# Tuning a nanobody against a DUF2283 domain-containing protein

The starting nanobody (VHH) lay along an exposed strand of its target, a DUF2283 domain-containing protein from Bacillales. Every structure here was predicted, and every binding verdict was inferred from those predictions without any measurement.

Target sequence: MRRKFSPVRSDNKIEYEFSGELVKVTYTALTIEENKGFPVTIIETETTDIFDFSKFPNGEAVVSEIETTLSINPFISIKRINDVLELEVINYIEANATEEEKYPKWEEI

Starting nanobody: QVQLQESGGGLVQAGGSLRLSCAASGRTLSDYTMGWFRQAPGKEREFVAAIRWVFDHTYDADSVKGRFAISRDNAKNTVYLQMNSLKPEDTAVYYCAASESGISIPSRRNYDYWGQGTQVTVSS

With each chain numbered sequentially, the nanobody's Ile103 and Ile105 in CDR3 made backbone hydrogen bonds with target Asp52 and Ile50. Further along CDR3, the binder reached the target loop around Glu67. CDR2 faced target Leu22, Ile50 and Asp52, while CDR1 met target Lys55. Each mutant was compared with the working design, the best one up to that point.

## Tyr32 to Ile

Binder Tyr32, in CDR1, only grazed target Lys55. With Ile there, the mutant was expected to bind about as well, and the working design stayed. Ile also just brushed the lysine, suggesting that the ring contributed little.

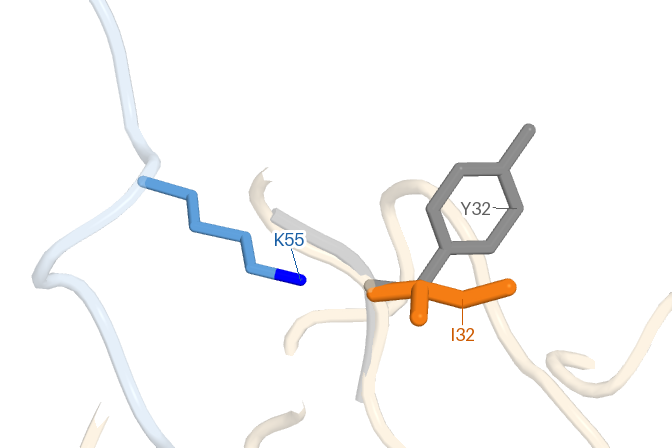
Tyr32 to Ile near target Lys55, with the old side chain gray, the new one orange and target residues blue. These views use one predicted model apiece and draw its polar contacts as dashes; some don't hold up in repeat predictions, and the text doesn't count them.

## Tyr32 to Lys

The same lightly engaged tyrosine became a lysine. This mutant was expected to be a weaker binder. Contact remained marginal, but a positive charge near target Lys55 may have been unwelcome where neutral Ile was tolerated.

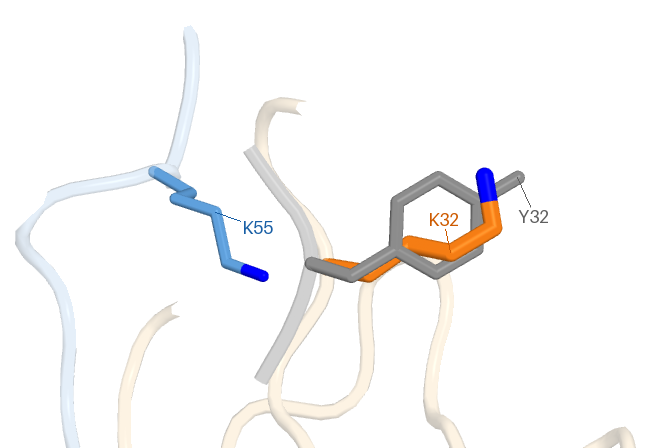
Tyr32 to Lys beside target Lys55.

## Tyr59 to Arg

In CDR2, Tyr59 rested against target Leu22 and Ile50 and hydrogen-bonded to target Asp52. Arg gave what was expected to be a much weaker binder. No reliable placement emerged, perhaps because a flexible, charged side chain covered that hydrophobic patch poorly.

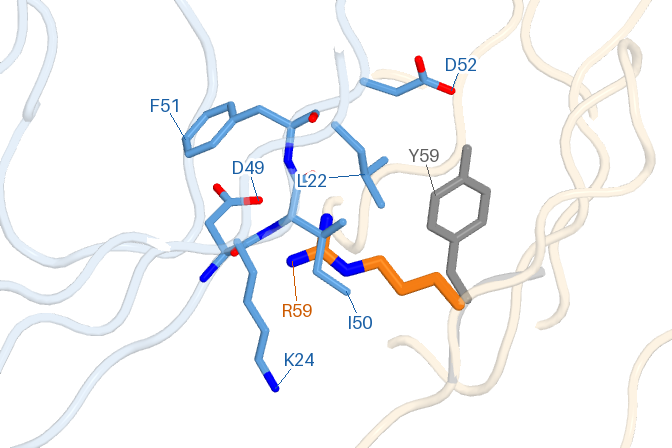
Tyr59 to Arg, overlaid on the earlier pose, with target Leu22, Ile50 and Asp52.

## Ser104 to Ala

Ser104, in CDR3, hydrogen-bonded to target Asp49 and sat against target Phe51. The Ala mutant was expected to bind far more weakly, and its position on the target was uncertain. Only a hydroxyl had been removed, which pointed to the Asp49 bond as important.

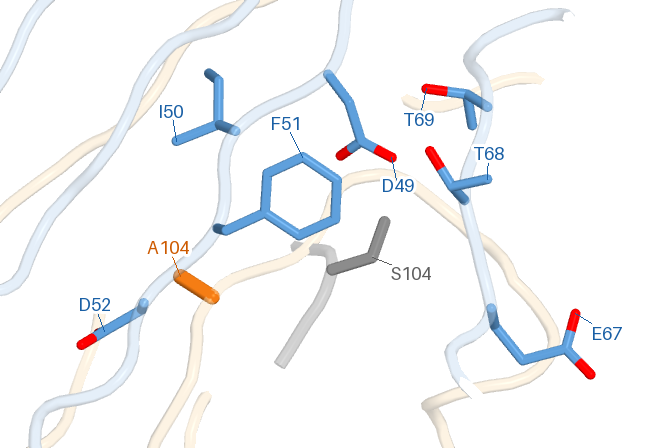
Ser104 to Ala, overlaid on the earlier pose, near target Asp49 and Phe51.

## Arg52 to Val and Ile105 to Leu

Binder Arg52 formed a salt bridge with target Asp52 and a hydrogen bond with target Ser54, but lay against the like-charged Lys55. Ile105 paired with the backbone of target Ile50 and touched Asp52.

A much weaker binder was expected from this pair. Val52 reached target Leu22, and Leu105 kept the backbone bond while leaning on Ile50. Arg52's polar contacts vanished, as did binder Tyr59's bond to Asp52, but neither mutation could be blamed alone.

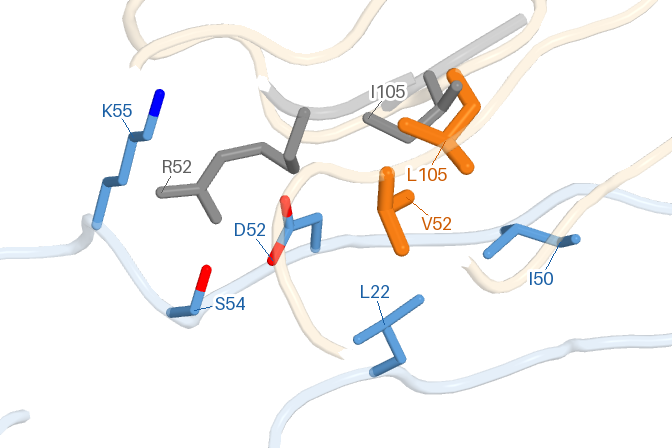
Arg52 to Val and Ile105 to Leu, with target Leu22, Ile50 and Asp52.

## Ser104 to Tyr

Tyr replaced the serine that contacted target Asp49 and Phe51. The mutant was expected to be far weaker and could not be placed convincingly. Tyr retained a hydroxyl, but probably held it too far out on a ring too bulky for the site.

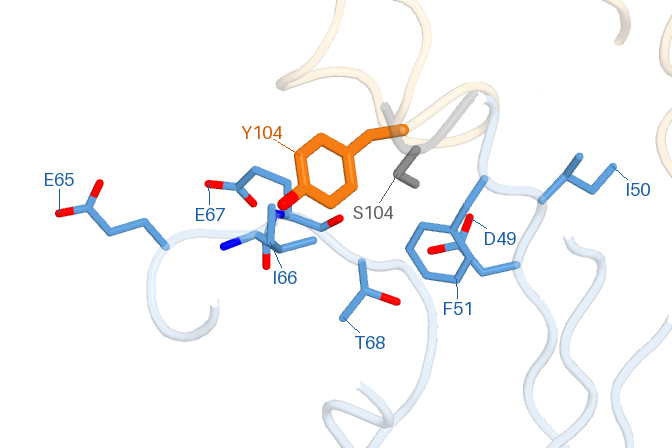
Ser104 to Tyr, overlaid on the earlier pose, near target Asp49, Phe51 and Glu67.

## Arg52 to Tyr and Glu100 to Trp

Arg52 bonded to target Asp52 and Ser54, while Glu100 in CDR3 had a backbone hydrogen bond with target Lys55. Expected binding fell sharply. The model found no dependable arrangement, and either large ring might have crowded the interface.

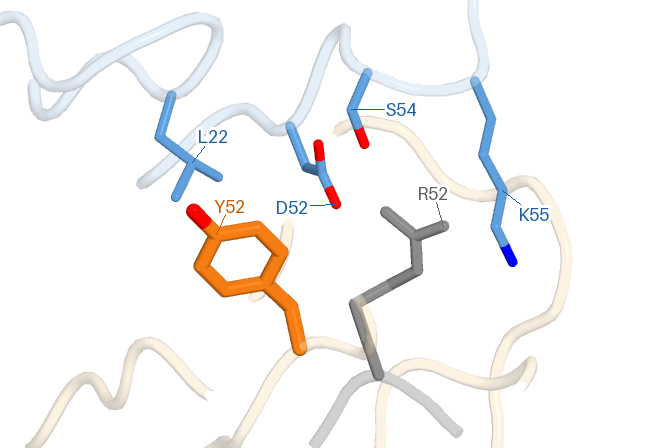
Arg52 to Tyr, with target Asp52, Ser54 and Lys55.

## Asp31 to Ala and Ser104 to Thr

Asp31 in CDR1 touched target Lys55 and shared a backbone hydrogen bond with it, while Ser104 bonded to target Asp49. The double mutant was expected to be a much weaker binder. Its pose was unresolved. Thr's extra methyl may have fitted badly, though losing an acid near Lys55 could also have mattered.

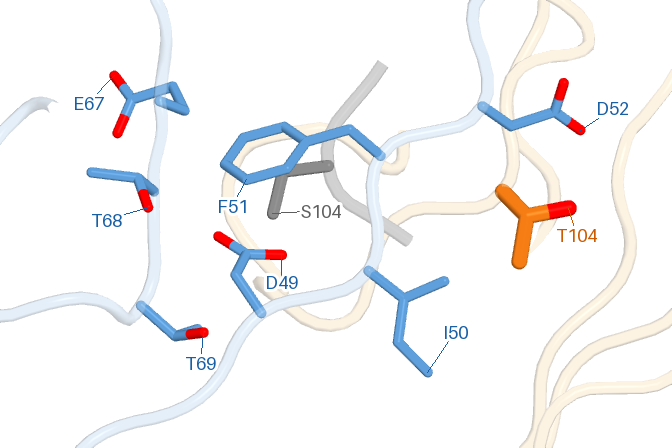
Ser104 to Thr, overlaid on the earlier pose, near target Asp49 and Phe51.

## Asp31 to Ser and Pro106 to Ser

Asp31 contacted target Lys55, and Pro106 in CDR3 nestled against target Asp49, Ile50 and Thr69. Far weaker binding was expected, with no trustworthy complex to inspect. A looser CDR3 and the missing negative charge were both plausible causes.

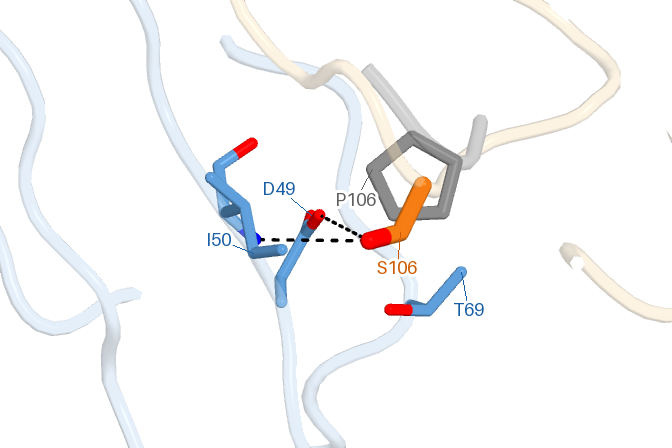
Pro106 to Ser, with target Asp49, Ile50 and Thr69.

## His57 to Phe and Arg109 to Lys

His57 in CDR2 had no consistent target contact, and Arg109 in CDR3 lay against target Glu67. This mutant was expected to be much weaker. Phe57 found no lasting partner and Lys109 still touched Glu67, while binder Asp31 and Glu100 each lost a contact with target Lys55. The local contacts did not explain so large a drop.

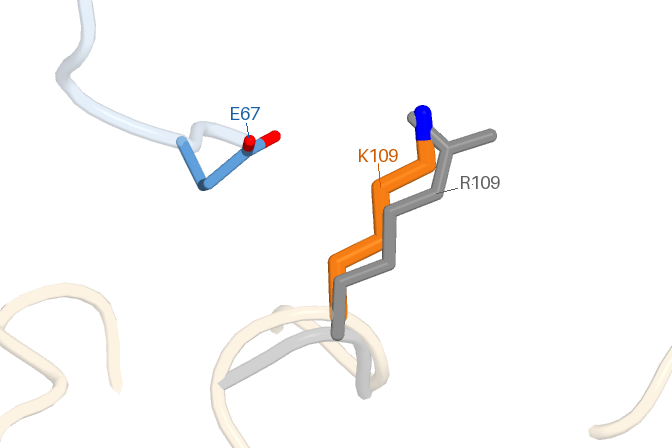
Arg109 to Lys beside target Glu67.

## Arg52 to Ile and His57 to Tyr

Arg52 still held its salt bridge to target Asp52 close to Lys55, and His57 remained unengaged. The mutant was expected to be a much stronger binder and became the working design.

Both new side chains settled onto target Leu22 and Ile50. Binder Trp53 gained hydrogen bonds to target Asp52 and Ser54 and touched Lys55, while Tyr59 gave up Leu22 and Asp52. Better hydrophobic coverage and relief of charge repulsion probably outweighed the lost salt bridge. Credit belonged to the pair, especially as Val52 had fared badly with a different partner.

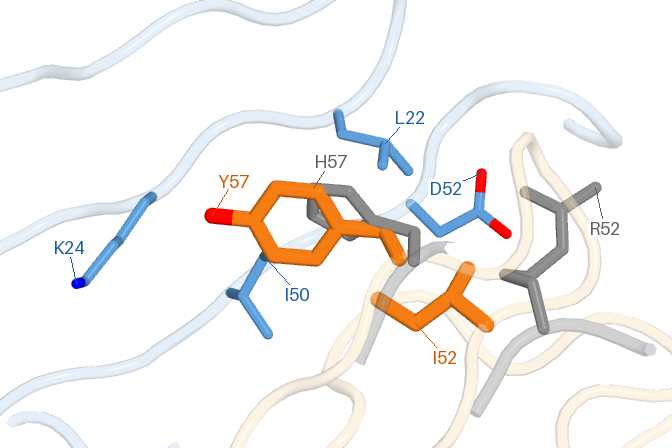
Arg52 to Ile and His57 to Tyr near target Leu22 and Ile50, with the old binder overlaid on the new pose.

## Ile103 to Ser

Besides its backbone bond to target Asp52, Ile103 pressed against target Phe51 and Phe53. Ser made for a much weaker expected binder. The backbone bond survived, but both aromatic contacts disappeared, along with binder Trp53's hydrogen bonds. The site apparently needed hydrophobic bulk.

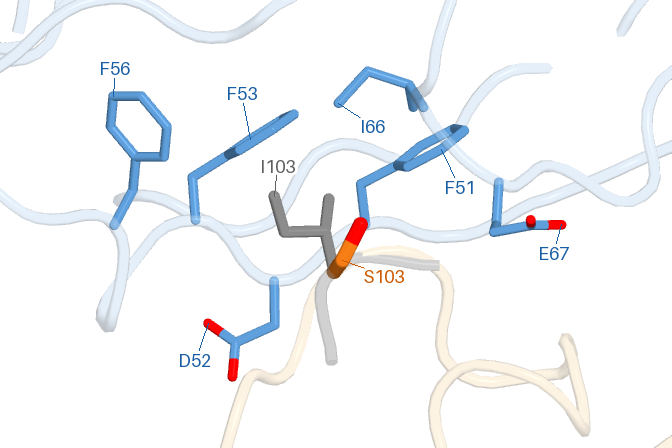
Ile103 to Ser, with target Phe51, Asp52 and Phe53.

## Tyr57 to Val and Gly102 to Asn

Tyr57 covered target Leu22 and Ile50, whereas Gly102 in CDR3 only skimmed target Asp52. Together the mutations were expected to weaken binding greatly, and no credible pose resulted. Val may have been too short, or Asn may have strained a turn suited to glycine.

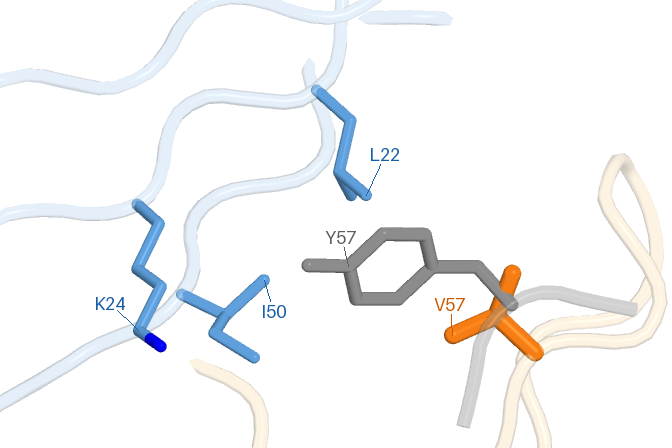
Tyr57 to Val, with target Leu22, Lys24 and Ile50.

## Arg109 to Lys

In the working design, Arg109 touched target Glu67 and formed a salt bridge with it. Lys was expected to bind about equally well and was not kept. It preserved the contact and the positive charge. This hinted that Phe57 had caused the earlier pair's drop, although the background had since changed.

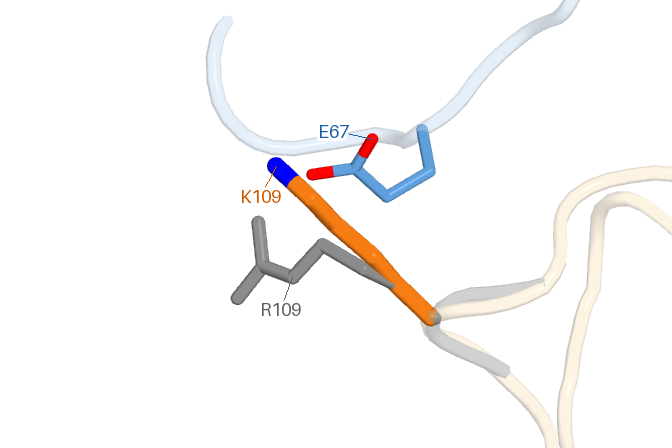
Arg109 to Lys next to target Glu67.

## Trp53 to Tyr and Tyr59 to Ser

Trp53 hydrogen-bonded to target Asp52 and Ser54 and touched Lys55. Tyr59 now lay on target Thr48 and Ile50, bonding to the Thr48 backbone. The result was expected to be a far weaker binder. Tyr53 kept only the Lys55 contact and Ser59 scarcely reached Ile50, so lost bonds and lost coverage may both have contributed.

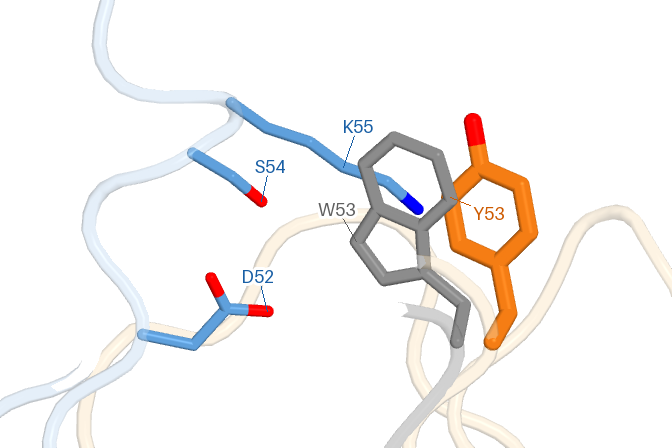
Trp53 to Tyr, with target Asp52, Ser54 and Lys55.

## Val54 to Ser and Ile103 to Phe

Val54 in CDR2 touched target Leu22, and Ile103 met target Phe51 and Phe53. Expected binding was essentially unchanged, so the working design stood. Phe103 additionally reached target Phe56, Ala61 and Ile66, but binder Ser54 left Leu22, Ile52 left Ile50 and Tyr59 left Thr48. Gains and losses may have cancelled.

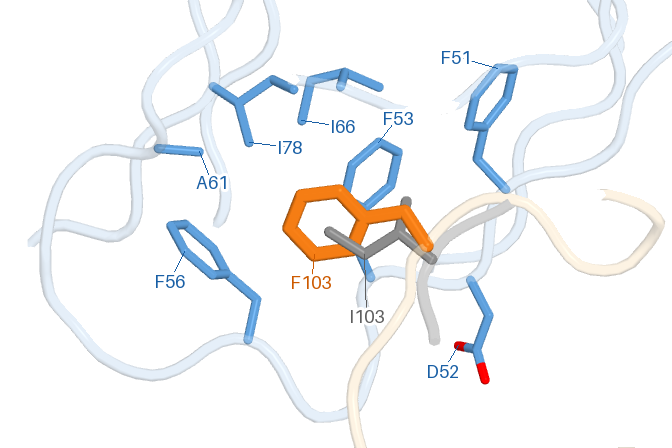
Ile103 to Phe among target Phe51, Phe53, Phe56, Ala61 and Ile66.

## Pro106 to Thr

Pro106 rested on target Asp49 and Thr69 without hydrogen-bonding to either. The Thr mutant was expected to be a stronger binder and was carried forward.

Thr106 hydrogen-bonded to both residues, which probably suited this polar spot better. Binder Phe55 picked up target Leu22 and Ser54, and Ser107 met target Glu67, although Trp53's hydrogen bonds were lost. Ser106 had offered a hydroxyl too, but lacked Thr's branching and came with an Asp31 mutation.

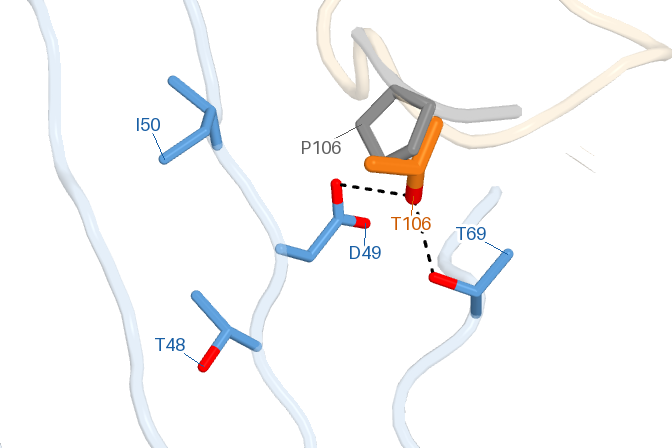
Pro106 to Thr, with target Asp49 and Thr69.

## Ser101 to Ala and Ser107 to Pro

In CDR3, Ser101 brushed target Lys55, while Ser107 touched target Glu67 and hydrogen-bonded to the Thr68 backbone. A weaker binder was expected. Ala101 made no lasting contact, and Pro107 lay along target Glu67 to Thr69 without the hydrogen bond. Proline's inability to donate one was a possible cause, though the two mutations were not separated.

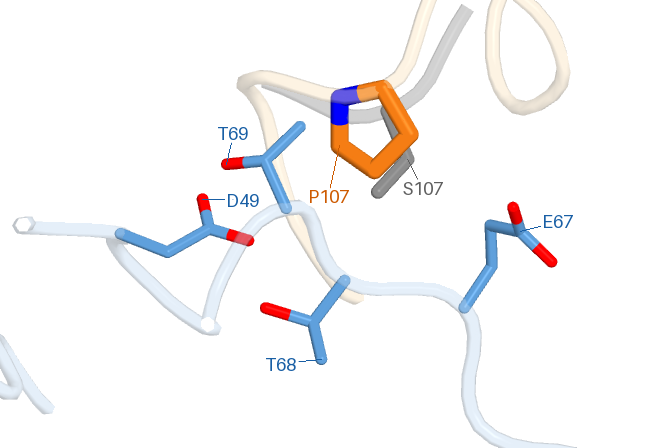
Ser107 to Pro beside target Glu67, Thr68 and Thr69.

## Thr106 to Arg

Thr106 linked target Asp49 and Thr69 through hydrogen bonds. With Arg, the mutant was expected to be much weaker. It touched target Thr48 and Asp49 but made neither bond and no salt bridge. Binder Ser107 also lost its bond to Thr68, suggesting that the long side chain displaced the loop.

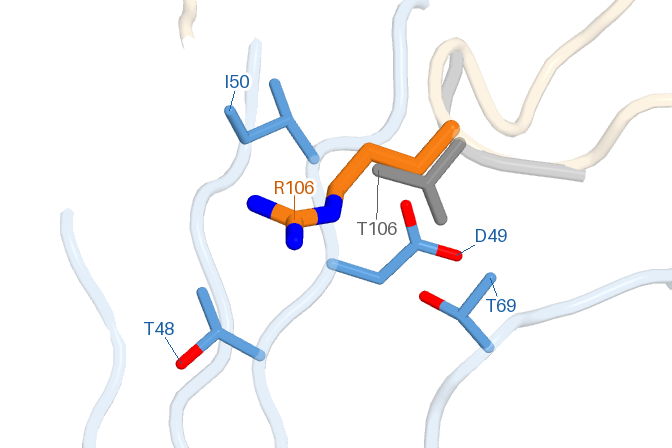
Thr106 to Arg, with target Thr48, Asp49 and Thr69.

## The final design

The best design carried Arg52 to Ile, His57 to Tyr and Pro106 to Thr. It had a confidently predicted interface and was expected to be a much stronger binder than the starting nanobody.

Final nanobody: QVQLQESGGGLVQAGGSLRLSCAASGRTLSDYTMGWFRQAPGKEREFVAAIIWVFDYTYDADSVKGRFAISRDNAKNTVYLQMNSLKPEDTAVYYCAASESGISITSRRNYDYWGQGTQVTVSS

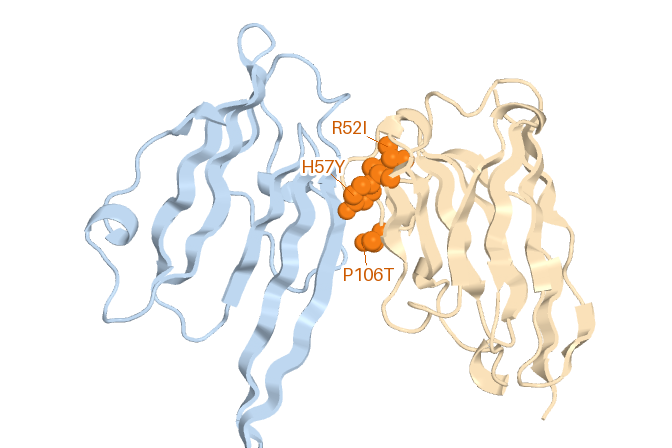
The final complex, with the target pale blue, the binder pale orange and the changed side chains as orange spheres.

## What this target wants from a binder

The predictions favored CDR3 backbone pairing with target Ile50 and Asp52, supported by a large hydrophobic residue at binder 103 against target Phe51 and Phe53. They favored small hydroxyl side chains around target Asp49: Ser at 104, where no tested replacement held up, and Thr at 106. Ser107 added a bond to the target's Thr68 backbone, and either Arg or Lys served at 109 beside Glu67.

In CDR2, they favored covering target Leu22 and Ile50 with the Ile52 and Tyr57 pair, flanked by Phe55 and Tyr59. They disfavored Lys at binder 32 near target Lys55, Arg at 59 or 106, a small polar residue at 103, and either removing the hydroxyl or adding bulk at 104.